# Minibinder substitutions at a charged and nonpolar site on gluconokinase

The site on bacterial gluconokinase posed a problem of mixed chemistry. Lysines and arginines lay alongside acidic side chains, exposed backbone and nonpolar patches of proline, methionine and phenylalanine. A helical binder had to cover the nonpolar surface without stranding polar groups or crowding like charges. The starting design was an 83-residue minibinder with three helices.

Target sequence: MSIHNTAVVIIIMGVSGSGKSTIGKLLSEELSIEFYDGDDFHPKENIEKMKAGHPLNDHDRAGWLAAIHDFGHHQIQNQQSCIIACSALKKSYRDLLRKDMHDQLKIVYLEGDFQTIQTRLAQRKSHFMPTALLQSQFETLEPPQNAIRVDLRLSPEEIVKNIVKQLS

Starting binder: SRSSLLARLAEEKEELMEEFESFLDSVEARRRARRRRRRRASSARERLLAELRDEFLDDLFEIMQYYAERLQEYEELIAELRQ

The predicted pose of the binder on its target:
Amino acid sequence: MSIHNTAVVIIIMGVSGSGKSTIGKLLSEELSIEFYDGDDFHPKENIEKMKAGHPLNDHDRAGWLAAIHDFGHHQIQNQQSCIIACSALKKSYRDLLRKDMHDQLKIVYLEGDFQTIQTRLAQRKSHFMPTALLQSQFETLEPPQNAIRVDLRLSPEEIVKNIVKQLS
Amino acid sequence: SRSSLLARLAEEKEELMEEFESFLDSVEARRRARRRRRRRASSARERLLAELRDEFLDDLFEIMQYYAERLQEYEELIAELRQ
């Protein structure tokens, strides 16, 4: 299989509420590839800025995405695959993440329409997912063209099997 | 009136700040609950199932950015009306 012979960076992308970390962790167990939450790459300053009620600007976001990219790039240079959860909603974000990695960066897109995500959230009894946030996520989303697409209406187990099949 | 609009915007901003504070408090409570479930889990599978329970925490920073952006919008509107 191609992923066993060449290190890859697997980005799990999708809107808020799509289950990026859940699927990423299940895939990590299935493939024995370490999972990383992209949010852990925010510098402390970004976290404190948001907690104080001040939104991140383009510079803050670019620095965060560059940190994720640099980590993934170094991982594949050391022949270590990794799975990273990152919403990566815009093509420009994905282009930055892919820099100098070409087909060694794999995008997994957890695909669902607005209703599907709302239904998932209602089933999880999530208390703090504002409808306006989900709407803005879909307004920002630029669906990837060259991605491993998986349907969120499938069970988590079937989603993982689907991803593994498409990685082969 | 201008004064009435400023008062409404200030009230709406305060309500949003209270929502954000409540959200941040709930994150800490959920993190403590998740840590307790993980400590009780006896296998990697049980630990993973405990983490799946609070997927909400996976969207933390998007929610924080959302609140911050809305708060900034109110600040800008209020400042503009005061000029």
């Amino acid at each position: 299989m191609s992923i066993h012979n060449t290190a890859v960076v697997i980005i799990i992308m999708g809107v808020s509420g799509s289950g990026k970390s859940t699927i990423g962790k299940l895939l990590s167990e299935e493939l024995s590839i370490e999972f990383y939450d992209g949010d852990d790459f925010h510098p402390k300053e970004n976290i404190e800025k948001m907690k104080a009620g001040h939104p991140l600007n383009d510079h803050d976001r670019a620095g965060w995405l560059a940190a994720i990219h640099d980590f993934g790039h170094h991982q594949i240079q050391n022949q270590q695959s990794c799975i990273i959860a990152c919403s990566a909603l815009k093509k420009s974000y994905r282009d930055l993440l892919r820099k100098d990695m070409h087909d060694q960066l794999k995008i997994v897109y957890l695909e669902g329409d607005f209703q599907t995500i709302q239904t998932r959230l209602a089933q999880r009894k999530s208390h703090f997912m504002p409808t306006a946030l989900l709407q803005s996520q879909f307004e920002t989303l630029e669906p990837p063209q060259n991605a491993i697409r998986v349907d969120l209406r499938l069970s988590p187990e079937e989603i993982v099997k689907n991803i593994v099949k498409q990685l082969s | 009136s201008r004064s009435s609009l400023l008062a409404r915007l200030a009230e709406e901003k305060e309500e949003l700040m209270e929502e954000f504070e409540s959200f941040l408090d709930s994150v800490e409570a959920r993190r403590r609950a998740r840590r307790r479930r993980r400590r009780r889990a006896s296998s990697a599978r049980e630990r993973l199932l405990a983490e799946l329970r609070d997927e909400f925490l996976d969207d933390l920073f998007e929610i924080m950015q959302y609140y911050a952006e809305r708060l900034q919008e109110y600040e800008e509107l209020i400042a503009e009306l005061r000029q």

All structures and outcomes here were computed, and none was tested experimentally. A script chose the substitutions, which were always in the binder. Each mutant was compared with the parent, meaning the best design up to that point.

## The basic patch and the Pro55 loop

With p.Glu55Pro/p.Leu71Ile introduced, the predicted verdict for binding was essentially no change. Binder Glu55, at the start of helix 3, had formed salt bridges with target Arg120 and Arg124 and a hydrogen bond to target Thr22. Proline could make none of these and only grazed target Thr22 and Arg124. At binder position 71, isoleucine brushed target Gly53 as lightly as leucine had. Proline is often tolerated in the first turn of a helix, and exposed salt bridges may repay little more than the cost of shedding water, which could explain the indifference. The starting design remained the parent.

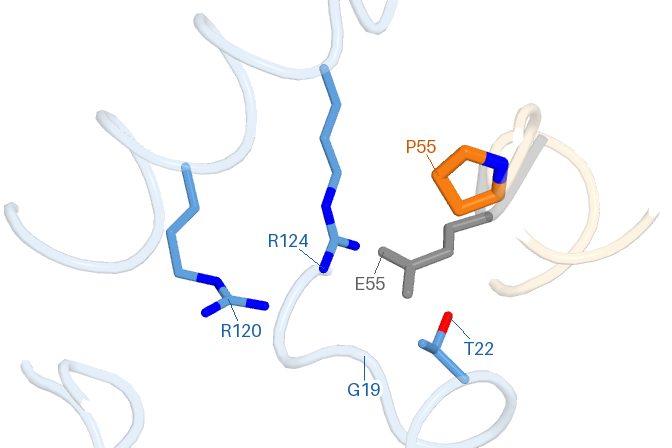
The p.Glu55Pro site with target Gly19, Thr22, Arg120 and Arg124; close-ups show the old side chain in gray, the new one in orange and target residues in blue. The close-ups each come from a single predicted structure, whose polar contacts are dashed; the text follows the consensus of the predictions, so the two can differ.

The binder bearing p.Phe23His/p.Gln65Trp was predicted to engage the target far less tightly than the parent. Binder Phe23, in helix 1, had rested on target Phe128. Binder Gln65, in helix 3, had lain against target Pro55 and Leu56 and hydrogen-bonded to the backbone of the latter. The mutant could not be placed reliably on the target, so its contacts were unknown. Histidine is a more polar partner for a phenyl ring, and tryptophan is much bulkier than glutamine and lacks its amide. Either might have been responsible, and neither was kept.

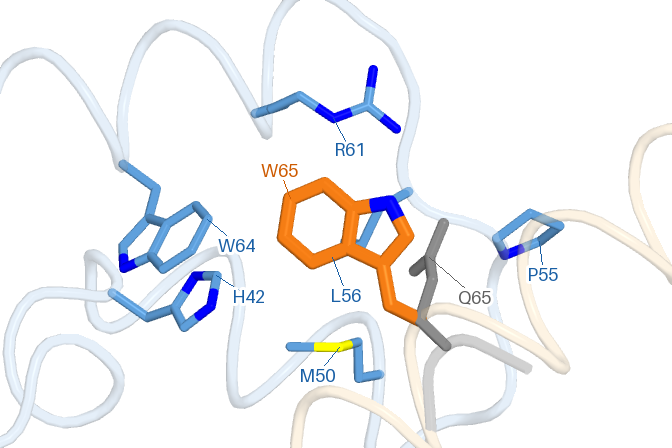
The p.Gln65Trp site with target His42, Met50, Pro55, Leu56, Arg61 and Trp64.

For p.Glu51Asp/p.Gln72Arg, the predicted call was little or no effect on binding. Binder Glu51, in helix 2, had paired with target Lys25, whereas the shorter aspartate only skimmed that lysine and target Thr22. In helix 3, binder Arg72 lay on target Pro55 as glutamine had, presumably through its methylene groups. Binder Glu55 also lost its packing on target Thr22, and binder Ile63 came away from target Leu133. These losses appeared to be affordable, and the parent was unchanged.

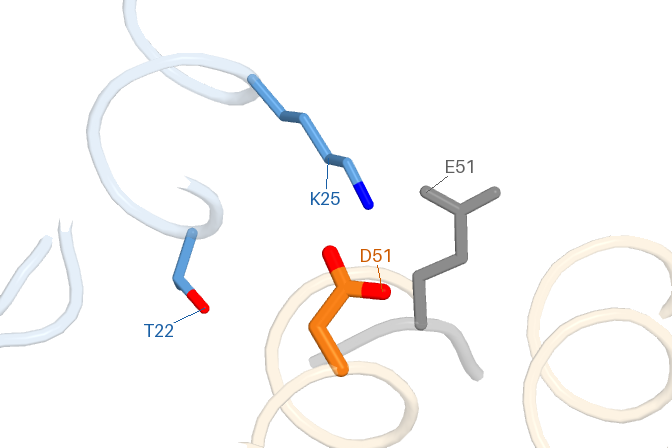
The p.Glu51Asp site with target Thr22 and Lys25.

What happened to predicted binding with p.Phe20Met/p.Phe56Met was that it went down sharply. Binder Phe20, in helix 1, had leaned on target Lys51, and methionine found no lasting partner there. In helix 3, binder Met56 still reached target Phe128, as phenylalanine had. A flat, rigid ring can support a lysine chain or another ring in a way that a flexible thioether may not. Both rings went at once, however, so the loss could not be assigned to either. The mutant was discarded.

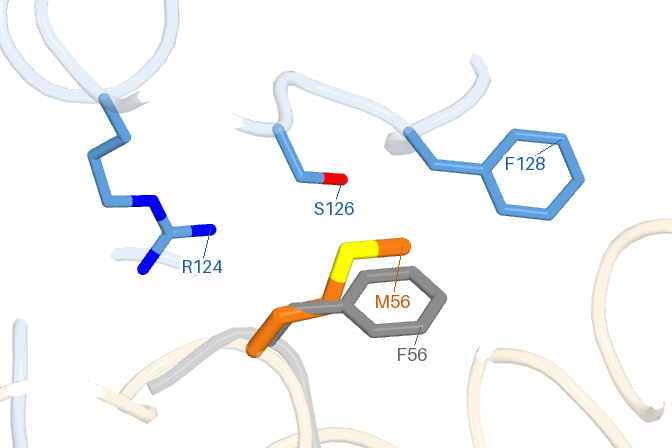
The p.Phe56Met site with target Arg124, Ser126 and Phe128.

Following p.Ala68Ile/p.Glu69Trp, modelled binding to the target was greatly reduced. Both positions lay in helix 3, facing the target loop from Gly53 to Pro55. Binder Ile68 kept alanine's contacts with that loop and added target Met50, while binder Trp69 sat on target Pro55 as glutamate had. Elsewhere, binder Tyr67 reached target Pro130, but binder Phe20 left target Lys51 and binder Glu55 stopped packing on target Thr22. The added bulk may have levered the binder out of its close fit, and the parent was retained.

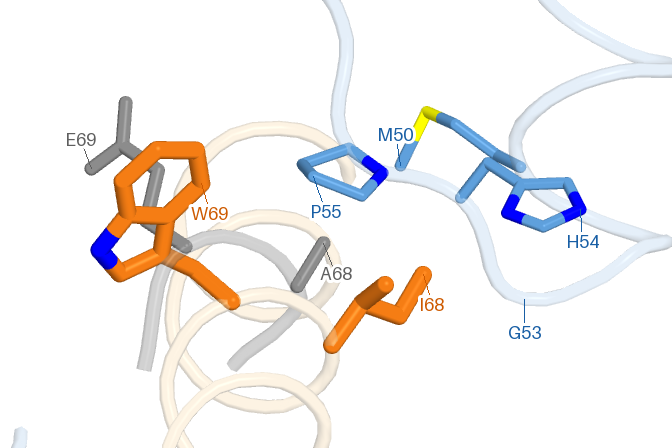
The p.Ala68Ile/p.Glu69Trp sites with target Met50, Gly53, His54 and Pro55.

With p.Glu51Arg/p.Glu55Leu introduced, the predicted verdict was a large impairment. The binder's salt bridges to target Lys25, Arg120 and Arg124 disappeared, along with the hydrogen bond to target Thr22, and both new side chains made only glancing contact. A new hydrogen bond from binder Glu62 to target Gln137 did not compensate. Because the proline mutant had tolerated losing Glu55, the likelier cause was a positive charge at binder position 51 beside target Lys25, or the removal of both acids from a basic surface. Neither substitution was kept.

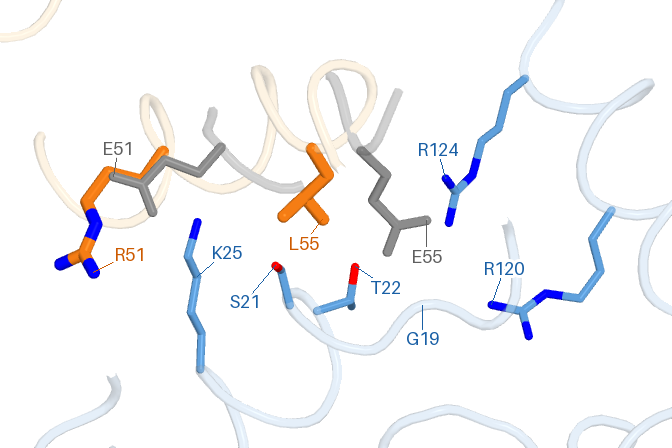
The p.Glu51Arg/p.Glu55Leu sites with target Gly19, Ser21, Thr22, Lys25, Arg120 and Arg124.

## The surface around target Met50 and Lys51

The binder bearing p.Phe23Pro/p.Leu24Ala was expected to engage the target much less tightly than the parent. Binder Phe23 had covered target Phe128, and binder Leu24 had just reached target Lys51. No dependable bound arrangement emerged for the mutant. Unlike position 55, position 23 lay in the middle of a helix, where proline breaks backbone hydrogen bonding. Distortion of helix 1 and loss of nonpolar bulk were both plausible causes. The parent stood.

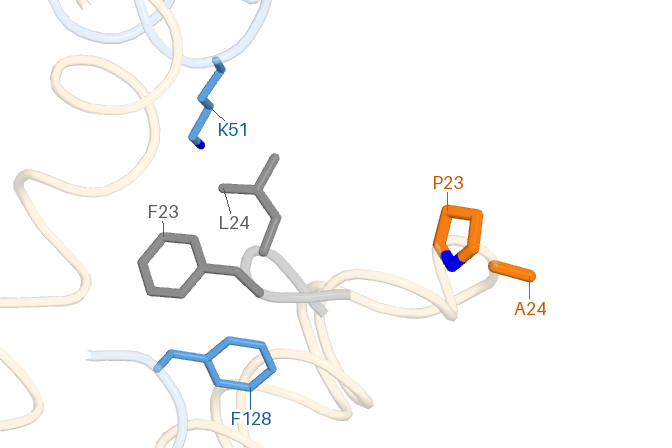
The p.Phe23Pro/p.Leu24Ala mutant laid onto the parent's pose, with target Lys51 and Phe128.

For p.Phe20Tyr/p.Leu52Met, the predicted call was enhanced binding. Binder Tyr20 kept a ring against target Lys51 and added a hydrogen bond to the backbone of target Met50, presumably through its hydroxyl. In helix 2, binder Leu52 had rested on target Thr22, whereas methionine lay against target Arg124 and Pro156. Binder Glu55 lost its packing on target Thr22. Satisfying an exposed backbone group while preserving the ring was an attractive explanation, but the longer reach of methionine could also have helped. Both substitutions were carried forward in the new parent.

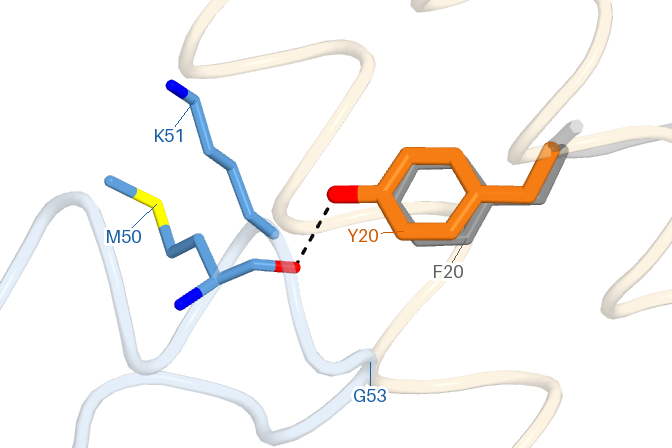
The p.Phe20Tyr site with target Met50, Lys51 and Gly53.

What happened to computed binding with p.Arg45Tyr/p.Phe61Leu was that it went down. Binder Arg45, in helix 2, had formed a salt bridge with target Glu157, and the uncharged tyrosine held no stable contact. In helix 3, binder Leu61 touched the same target residues as phenylalanine: Asp39, His42, Ile47 and Met50. Binder Glu62 gained hydrogen bonds to target Ser16 and Ser87, while binder Met52 left target Pro156. The missing charge pair was the most visible explanation, although leucine could not be cleared. The mutant was dropped.

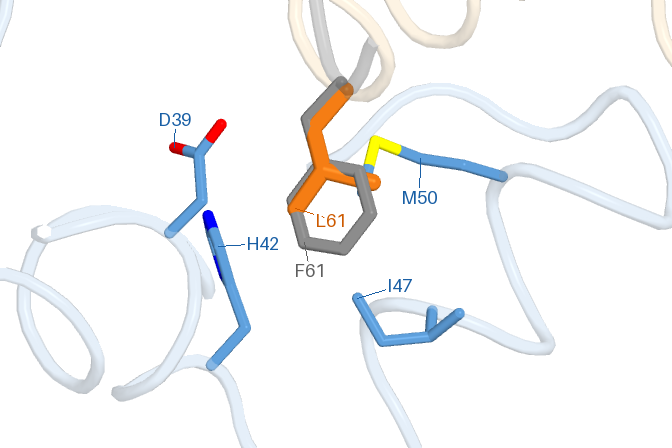
The p.Phe61Leu site with target Asp39, His42, Ile47 and Met50.

Following p.Glu51Asp/p.Phe61Ala, predicted binding to the target was enhanced. This time binder Asp51 held the salt bridge to target Lys25, though without glutamate's packing against it. Binder Ala61 touched only target Asp39, giving up target His42, Ile47 and Met50. Elsewhere, binder Arg47 paired with target Glu29 and binder Phe56 gained target His127. Removing a large ring beside a carboxylate may have let the binder settle more comfortably. The aspartate had brought no gain earlier, which hinted at the alanine, but its companion and parent had been different then. This mutant became the parent, with both substitutions added.

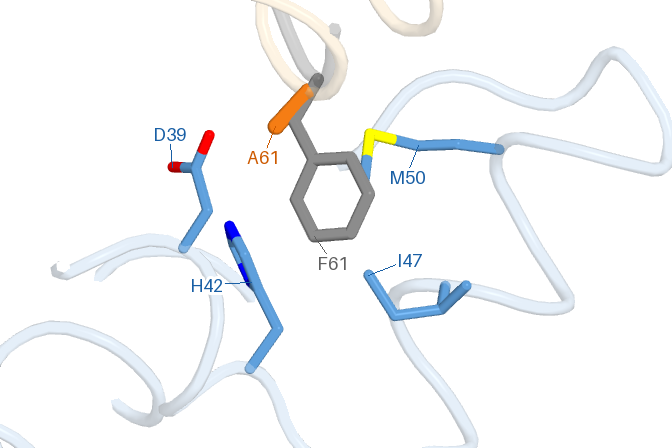
The p.Phe61Ala site with target Asp39, His42, Ile47 and Met50.

## The Phe128 loop and its neighbors

With p.Phe56Ala/p.Tyr66Glu introduced, the predicted verdict was impairment. Binder Phe56 had covered target His127 and Phe128, and alanine was too short to stay in contact. Further along helix 3, binder Tyr66 had lain across target Pro130 and Leu133. Glutamate kept the leucine and hydrogen-bonded to target Ser136, but lost the proline. Other hydrogen bonds formed, including one from binder Glu62 to target Ser87, while binder Arg30 and Arg38 lost target Ser126 and Glu29, respectively. The new polar contacts seemed a poor exchange for aromatic packing, and the parent was kept.

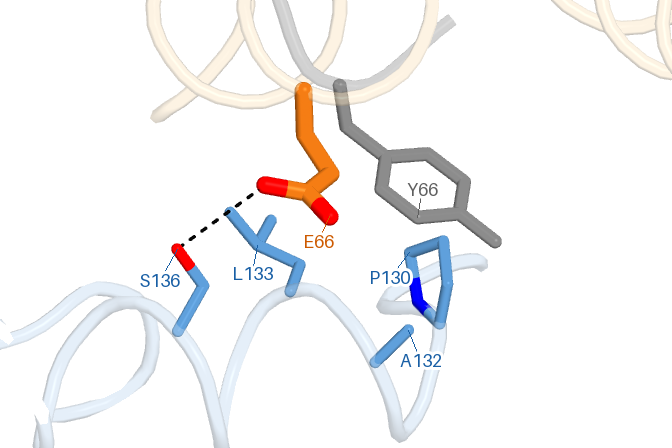
The p.Tyr66Glu site with target Pro130, Ala132, Leu133 and Ser136.

The binder bearing p.Phe56Ala/p.Tyr67Phe was predicted to engage the target less tightly than the parent. Binder Ala56 only brushed target Ser126 and His127 and no longer reached target Phe128. In helix 3, binder Phe67 sat on target Phe128 just as tyrosine had. Around target Glu29, binder Arg45 replaced binder Arg38 as a salt-bridge partner. Since the change at position 67 was conservative and preserved its contact, the missing ring at position 56 was the stronger suspect. Neither substitution was adopted.

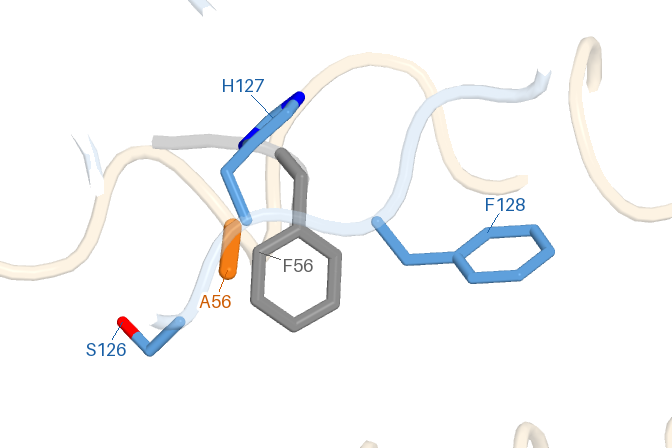
The p.Phe56Ala site with target Ser126, His127 and Phe128.

For p.Phe23Tyr/p.Arg53Leu, the predicted call was reduced binding. Binder Tyr23 still met target Phe128, and leucine gave up the faint contact that binder Arg53, in helix 2, had made with target Ser126. Along helix 1, binder Leu24 left target Lys51 and binder Arg38 lost its salt bridge to target Glu29. The added hydroxyl found no hydrogen-bond partner on the target, unlike that at position 20, and may have displaced the helix slightly. The parent was unchanged.

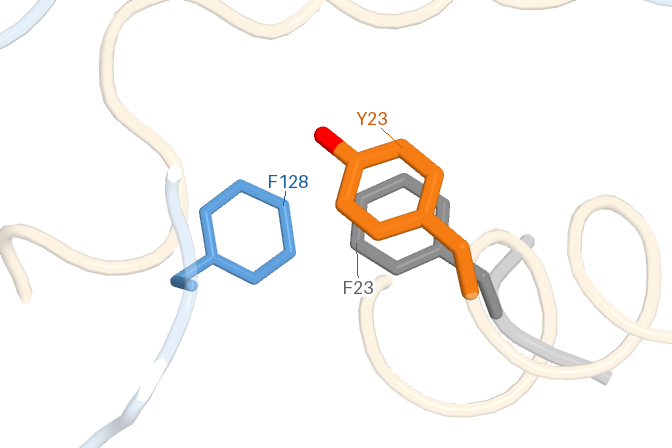
The p.Phe23Tyr site with target Phe128.

What happened to modelled binding with p.Phe23Tyr/p.Glu73Arg was that it went down. Binder Tyr23 again rested on target Phe128, and position 73 in helix 3 had no persistent target contact with either side chain. The same contacts of binder Leu24 and Arg38 were lost, and binder Arg31 came near the like charge of target Lys51. A similar result with a different companion pointed toward the tyrosine, although reversing a charge could also have acted at a distance. The mutant was set aside.

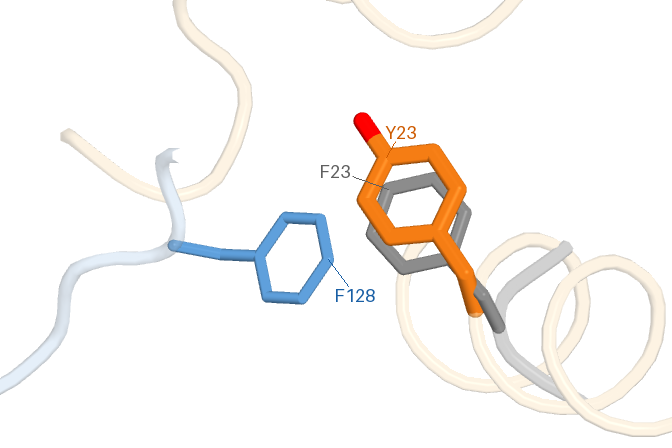
The p.Phe23Tyr site in this mutant, with target Phe128.

Following p.Met52Leu/p.Tyr66Glu, predicted binding to the target was reduced. Binder Leu52, restoring the original residue, lay on target Arg124 as methionine had. Binder Glu66 again traded target Pro130 for a hydrogen bond to target Ser136 while keeping target Leu133. Binder Ile63 shifted from target Phe128 to Met129, and binder Asp59 lost its contact with that methionine. The recurring pattern suggested that a carboxylate was a poor replacement for the ring on this nonpolar patch, though the reversion may have contributed. The parent was retained.

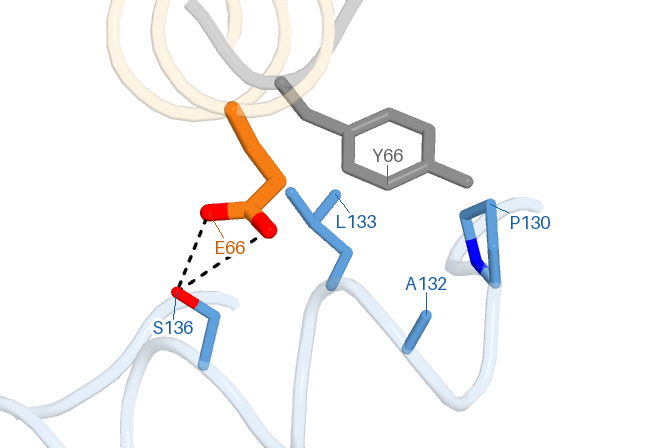
The p.Tyr66Glu site in this mutant, with target Pro130, Ala132, Leu133 and Ser136.

## The whole interface

The best design overall carried p.Phe20Tyr/p.Glu51Asp/p.Leu52Met/p.Phe61Ala. It was predicted to bind far better than the starting design, and its interface was modelled with confidence.

Final binder: SRSSLLARLAEEKEELMEEYESFLDSVEARRRARRRRRRRASSARERLLADMRDEFLDDLAEIMQYYAERLQEYEELIAELRQ

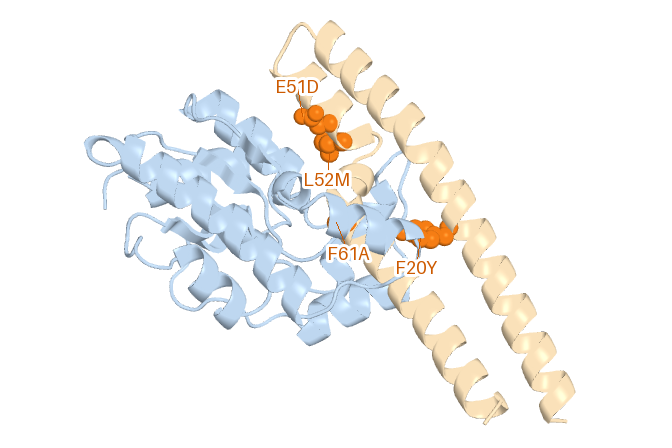
The final complex, with the target in pale blue, the binder in pale orange and side chains that differ from the start as orange spheres.

Every mutant carried paired substitutions, so preferences at single positions remained inferences. The predictions favored aromatic cover for the target's nonpolar stretch: binder Phe23, Phe56 and Tyr67 around target Phe128, and binder Tyr66 on target Pro130 and Leu133. At binder position 20 they favored tyrosine, which could both lie against target Lys51 and hydrogen-bond to the backbone of target Met50. The favored design also had methionine at position 52 against target Arg124 and small side chains at positions 61 and 68, with binder Gln65 bonding to the backbone of target Leu56.

Among the charges, the predictions favored an acid at binder position 51 facing target Lys25 and an arginine at position 45 facing target Glu157. Binder Glu55 paired with target Arg120 and Arg124 but appeared replaceable. Binder Asp59 bonded to target Lys20 and the backbone of target Gly17, and was never varied.

The predictions disfavored stripping the rings from binder positions 20, 56 or 66, placing histidine, proline or tyrosine at position 23, adding bulk against the target's Pro55 loop at positions 65, 68 and 69, and replacing the acids that faced the basic patch with a positive and a nonpolar side chain.